The target is a STAS/SEC14 domain-containing protein from Thalassobacter.

Target sequence: MAIKYHEHATQPVFEIEVAGKITQADMDSVLPRLEAFLQRHGKVRMVEVIPTFEGFELSTIWEGIKFDVAHIRDIDRVAVVTDVGWIGGLTRALCRVSPLEIRVFDMADLEAARAWVEAP

Starting nanobody, numbered sequentially along the chain: QVQLVESGGGLVQTGDSLRLSCAASGRTSNTYLSGWFRQAPGKERELVAAIIVDSGEAYYADFAKGRFTISRDNAKNMLYLRMSSLKPEDTAVYYCAAMVVRRDGDDYSATDYWGQGTQVTVSS

This is the structural model for those sequences.
């Protein structure tokens, strides 16, 4: 499975790790849990961890962006954690169509990313 | 509200080059991402290449790197895919796609628009 999902214990923070090719089955496994999390908290923050980009993940990013846009009002802060340079370009383009606060962190700064999304 | 029309497909031989074109019309001003997908018989549709409309930055599937080039002429609302060093495994229907992001009140949406597809067949 190319998506790992978890919720932070005490903060309304949703964290996913994306690795490899994401399938429809991966999306079907995560969406209900995210929707339940959103319903419980209303407004949430997200950490998206992309440690590598391999194979044909580009189509997965296309669908991922659509998902993010559809839920933009439910998310007020996103940390994108990745050493994959072109993801920064896609992230900046999304910032132009979105009011949410997005920052990109290197993989070495994962803990700083988590602290940032949890900060008031 | 976006119409996409592909052209330029056809039958070619291994090693040939081919340029696909996609004309976009309608309400294109909020297009965020444009791209080419392909689907071979019995296979899932897969992204070939994508381009961010605003920056012009392009991204490629591994099989396309070094052989295919995506480009966009924003003034003409044209998207191109130049394919070189074609192989029989590149045989597929190629689709132009656009992701349009809109704000509707306080909500945002992303909608994909698709062309009809153009057949590319590469003979050995």
């Amino acid at each position: 499975m190319a998506i790992k999902y978890h919720e932070h214990a005490t903060q309304p923070v949703f964290e996913i790790e994306v690795a490899g090719k994401i399938t429809q089955a991966d999306m079907d496994s995560v969406l209900p849990r995210l929707e339940a999390f959103l319903q419980r908290h209303g407004k949430v923050r997200m950490v998206e961890v992309i440690p590598t980009f391999e194979g044909f993940e580009l189509s997965t990013i296309w669908e991922g962006i659509k998902f993010d846009v559809a839920h933009i009002r439910d998310i007020d802060r996103v940390a994108v954690v990745t050493d994959v340079g072109w993801i920064g370009g896609l992230t900046r383009a999304l910032c132009r169509v979105s009011p949410l606060e997005i920052r990109v962190f290197d993989m070495a700064d994962l803990e700083a990313a988590r602290a940032w999304v949890e900060a008031p | 509200q976006v119409q996409l029309v592909e052209s330029g497909g056809g039958l070619v031989q291994t090693g040939d080059s081919l340029r696909l074109s996609c004309a976009a019309s309608g309400r294109t001003s909020n297009t965020y991402l444009s791209g080419w997908f392909r689907q071979a018989p019995g296979k899932e549709r897969e992204l070939v290449a994508a381009i961010i409309v605003d920056s012009g930055e392009a991204y490629y599937a591994d099989f396309a790197k070094g052989r295919f080039t995506i480009s966009r002429d924003n003034a003409k609302n044209m998207l191109y895919l130049r394919m070189s060093s074609l192989k029989p495994e590149d045989t597929a229907v190629y689709y132009c796609a656009a992701m349009v992001v809109r704000r509707d009140g306080d909500d945002y949406s992303a909608t994909d628009y698709w062309g009809q597809g153009t057949q590319v067949t590469v003979s050995s």

All structures and binding effects here come from computation, not experiment.

## Step 1: L33F and D54E

Assuming the binder acquires L33F in CDR1 and D54E in CDR2, the complex is predicted to be about as stable as before. F33 keeps leucine's contact with target W62 and adds I65, while the longer acid preserves the salt bridge to target R96. The starting design remains the current lead.

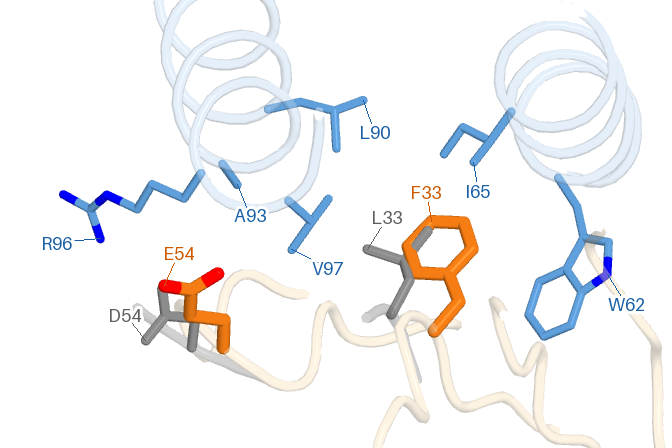
L33F and D54E near target W62, I65 and R96, with old side chains gray, new ones orange and target residues blue. Dashes in these pictures mark polar contacts in a single prediction; the discussion ignores those that don't recur across predictions.

## Step 2: Y32F and E57D

Versus the current lead, Y32F in CDR1 with E57D in CDR2 is predicted to bind better. Position 32 loses hydrogen bonds to the target backbone, but its ring adds target L90 and V97 to I65, A93 and L94. Phenylalanine plausibly suits this nonpolar patch, though the credit cannot be separated from E57D, which gives up faint contacts with target W86 and G89. Both edits carry forward.

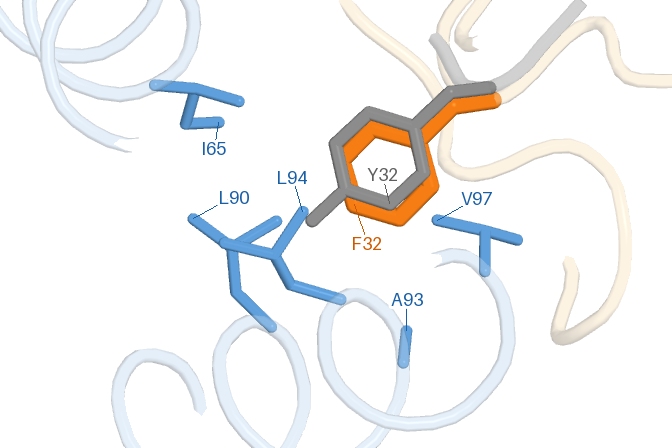
Y32F among target I65, L90, A93, L94 and V97.

## Step 3: L33R and D107H

The modeled complex suggests that L33R, with D107H in CDR3, greatly loosens binding. No reliable placement emerges. Arginine brings charge where leucine lay against target W62, and histidine removes the acid that paired with target R73. Either could be responsible, and neither is kept.

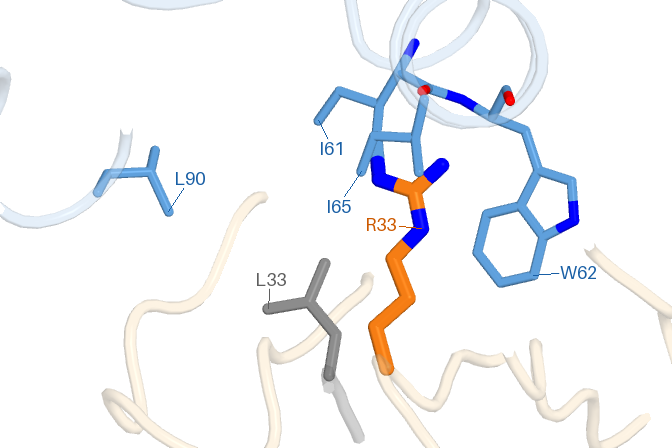
L33R beside target I61, W62, I65 and L90.

## Step 4: I52T and D54Y

The CDR2 substitutions I52T and D54Y are together roughly neutral for predicted affinity. Isoleucine rests against target L90 and A93, whereas threonine only grazes L90, and tyrosine forfeits the R96 salt bridge. These contacts appear dispensable, or gains elsewhere offset them. The current lead stands.

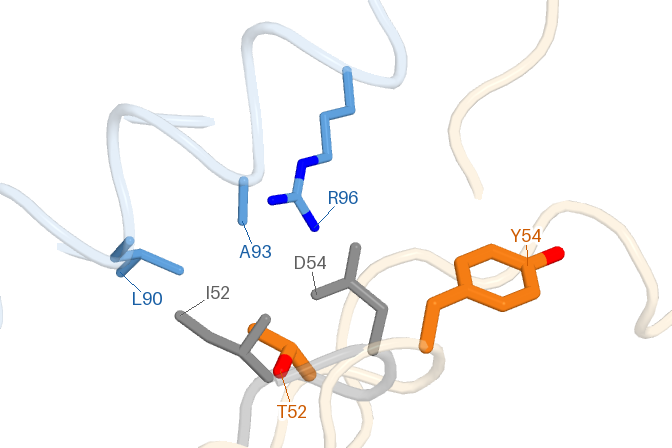
I52T and D54Y near target L90, A93 and R96.

## Step 5: F32W and D112W

The variant with F32W and, in CDR3, D112W behaves as a severely compromised binder in the model. Its position on the target is uncertain. Tryptophan may overfill the patch that F32 occupies, and replacing D112 removes a salt bridge to target K66. Both edits are dropped.

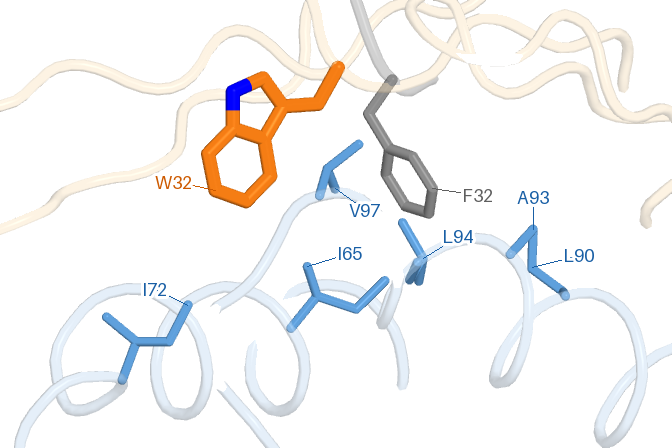
F32W among target I65, I72, L90, A93, L94 and V97.

## Step 6: Y108G

With Y108G in CDR3, the complex is expected to be about as stable as before. Tyrosine touches target I72, S98 and P99, while glycine merely brushes V69, A70 and I72. Binder V101 and R103 pick up target V69 and P99, respectively, perhaps compensating for the ring. Y108 stays.

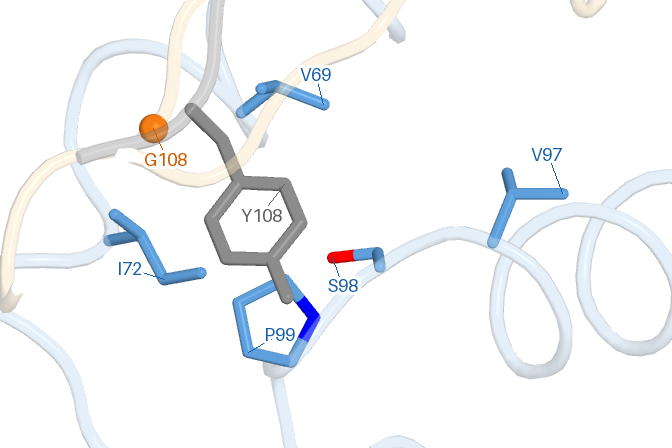
Y108G near target V69, I72, V97, S98 and P99.

## Step 7: L33F and Y108E

Compared with the current lead, L33F with Y108E is predicted to bind worse. F33 reaches target I65 and L90 as well as W62, but E108 retains only I72. Since L33F was tolerated in step 1 and glycine in step 6, a charge beside nonpolar I72 is the likelier culprit, though this is not isolated. Neither edit is kept.

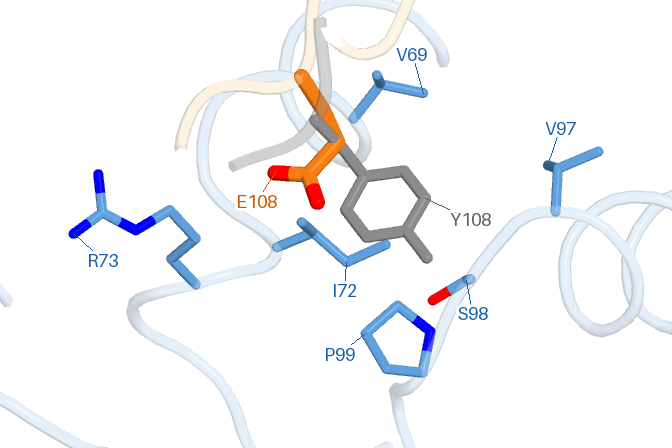
Y108E near target V69, I72, R73, V97 and P99.

## Step 8: Y59S

The model suggests that Y59S in CDR2 tightens binding. Serine still touches target W86, but loses tyrosine's hydrogen bond to that residue's backbone and its contact with target L58. Meanwhile, binder L33, A50 and I52 all gain contact with W86, so in this pose the smaller side chain may let the neighbors close in. This becomes the current lead.

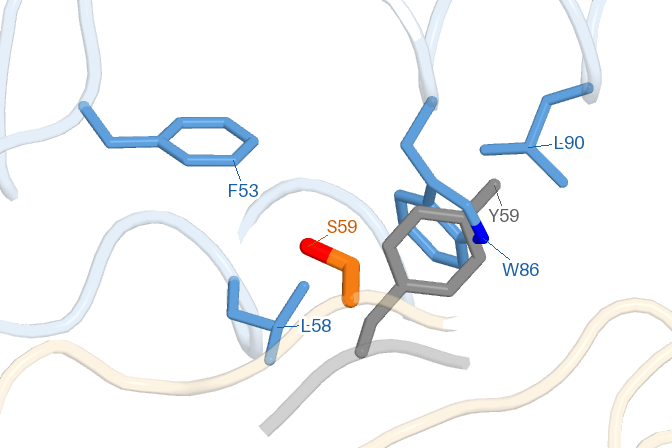
Y59S near target F53, L58, W86 and L90.

## Step 9: G35L and M99L

The substitutions G35L and M99L sharply reduce predicted affinity, leaving no trustworthy pose. G35, in CDR1, just skims target W62, while M99, in CDR3, lies against W62, I65 and K66. Adding bulk at the glycine or branching at the methionine could crowd W62. Both edits are discarded.

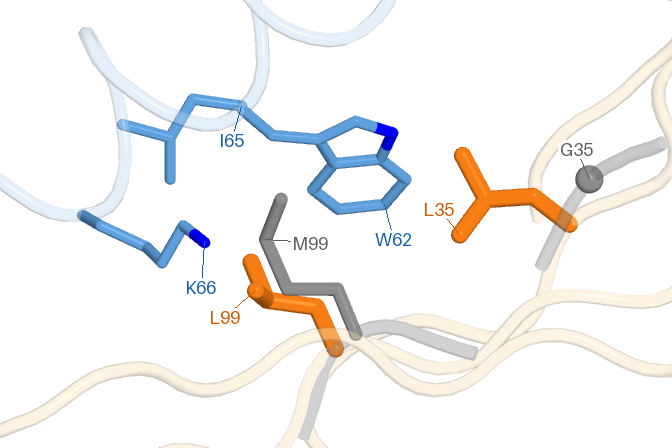
M99L and G35L near target W62, I65 and K66.

## Step 10: D57Y and A110I

The variant with D57Y and, in CDR3, A110I is modeled as a much poorer binder. It finds no dependable docking position. In the current lead, D57 makes a backbone hydrogen bond with target W86, and A110 sits against target K66 and V69. Either site may lack room for a larger side chain, and neither edit is kept.

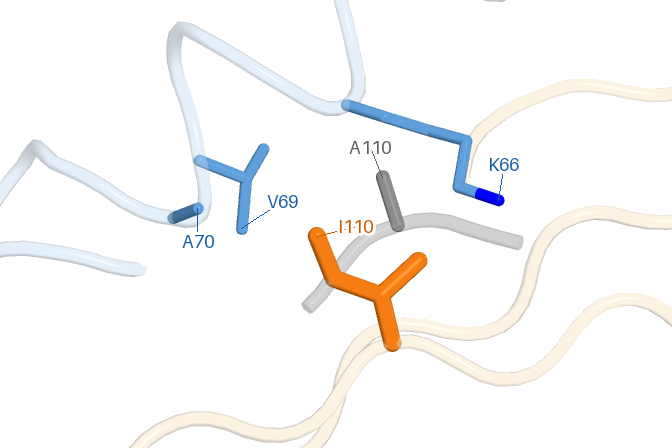
A110I beside target K66, V69 and A70.

## Step 11: M99W

If the binder takes on M99W, the complex is predicted to be far more stable. The pose shifts, and position 99 trades target I65 and K66 for L58 while keeping W62. Binder F32 now meets W62, as L33 and F37 leave it. The broad indole ring probably offers a better nonpolar surface to target L58 and W62. This is the new current lead.

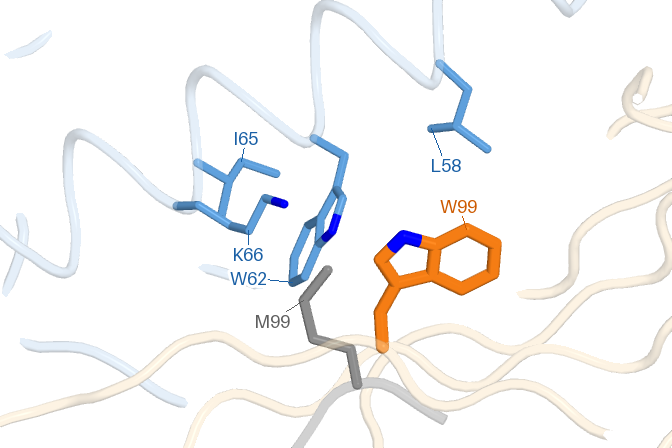
M99W among target L58, W62, I65 and K66.

## Step 12: S59Y and D112Q

Against the current lead, S59Y with D112Q is computed to bind better. Serine touches only target W86, but in the shifted pose tyrosine also covers the target's F53, E54 and G55 loop and hydrogen-bonds to its backbone at E54. Q112 stays against target W62, without aspartate's hydrogen bond there or its K66 salt bridge. The new loop contacts may explain why tyrosine suits now despite step 8, although D112Q could contribute. Both carry forward.

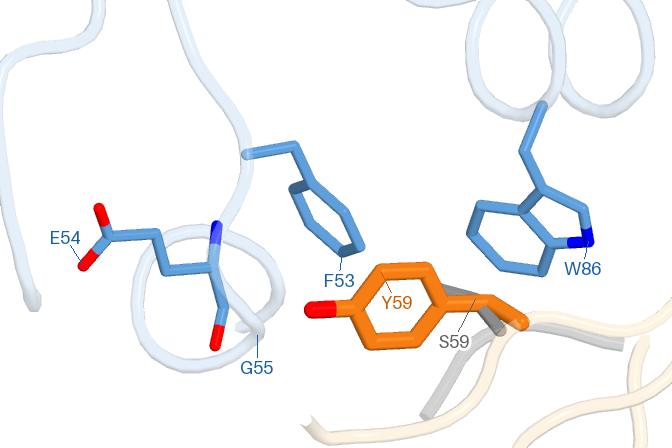
S59Y beside target F53, E54, G55 and W86.

## Step 13: F32V

The modeled complex indicates that F32V loosens binding considerably. Valine keeps target V97 and gains A93 and L94, but loses W62 and L90, probably because it is too short to span them. New backbone hydrogen bonds from binder S29 and T31 to target R96 do not make up the difference. F32 stays.

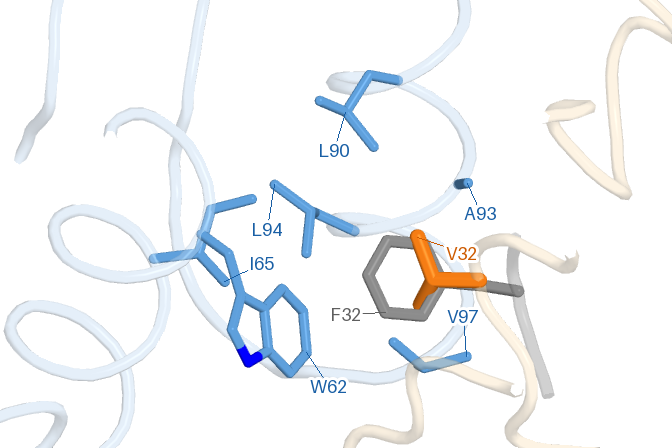
F32V among target W62, I65, L90, A93, L94 and V97.

## Step 14: A58N and Y108P

The substitutions A58N in CDR2 and Y108P strongly reduce expected affinity. Binder position 58 hardly reaches target W86 with either side chain. Proline keeps target I72 and exchanges P99 for V69. These modest changes do not explain the drop, though proline may distort the CDR3 backbone. Neither edit is kept.

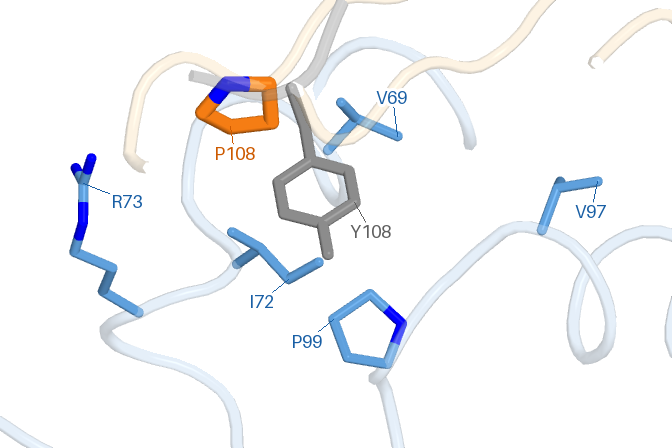
Y108P near target V69, I72, R73, V97 and P99.

## Step 15: Y59F

Variant Y59F behaves as a far weaker binder in the prediction. Only a hydroxyl is removed, yet the ring loses the hydrogen bond to target E54 and leaves E54 and G55, lying instead against F53, L58 and W86. Binder L33, A50 and D57 also lose their hold on W86. The hydroxyl appears to anchor this region in the present pose, so Y59 stays.

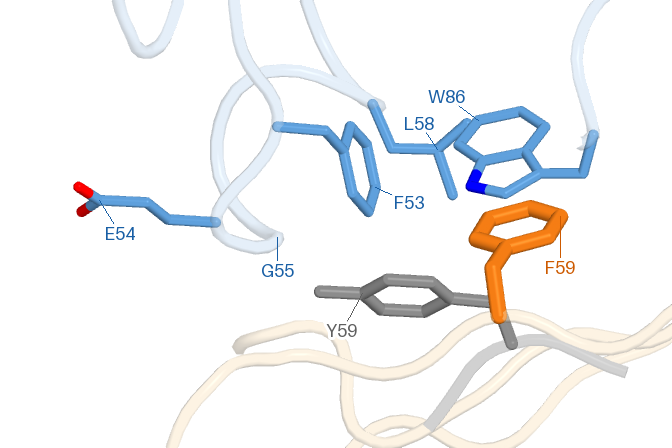
Y59F near target F53, E54, G55, L58 and W86.

## Step 16: W99M

Assuming the binder reverts through W99M, the complex is predicted to be much less stable. The ring that met target L58 and W62 is gone, and no convincing pose remains. Methionine served earlier designs, but those had D112, so the current lead may depend more heavily on tryptophan. W99 stays.

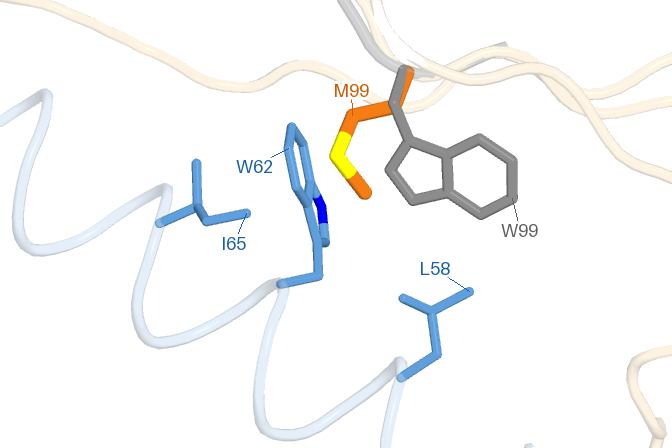
W99M near target L58, W62 and I65, with the variant laid onto the earlier design's pose.

## What the target wants

The best design overall comes from step 12. It differs from the start by Y32F, E57D, M99W and D112Q, and is predicted to bind far better, with a confidently modeled interface.

Final sequence: QVQLVESGGGLVQTGDSLRLSCAASGRTSNTFLSGWFRQAPGKERELVAAIIVDSGDAYYADFAKGRFTISRDNAKNMLYLRMSSLKPEDTAVYYCAAWVVRRDGDDYSATQYWGQGTQVTVSS

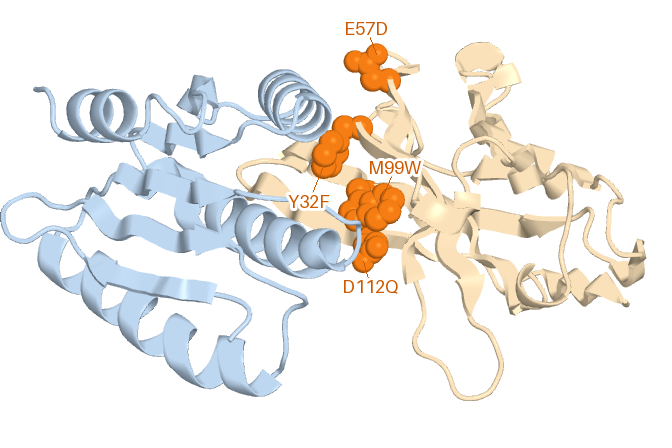
The final complex, with the target pale blue, the binder pale orange and side chains that differ from the start as orange spheres.

The predictions favor aromatic side chains against the target's nonpolar helical surface. Three binder positions have the clearest support: tryptophan at 99 against target L58 and W62, phenylalanine at 32 spanning W62, L90 and V97, and tyrosine at 59, whose hydroxyl appears to secure the target's E54 backbone once W99 sets the pose. Nonpolar binder residues L33, A50 and I52 gather around target W86. The salt bridge to target R96 and the ring at binder position 108 looked less essential in the earlier pose.

The predictions argue most directly against shrinking F32 or W99 and against removing the Y59 hydroxyl. Paired edits suggest, less certainly, avoiding charge at binder positions 33 and 108, proline at 108, and added bulk at 32, 35, 57, 110 or 112. As position 59 shows, a preference found in one pose may need testing again when the binder shifts.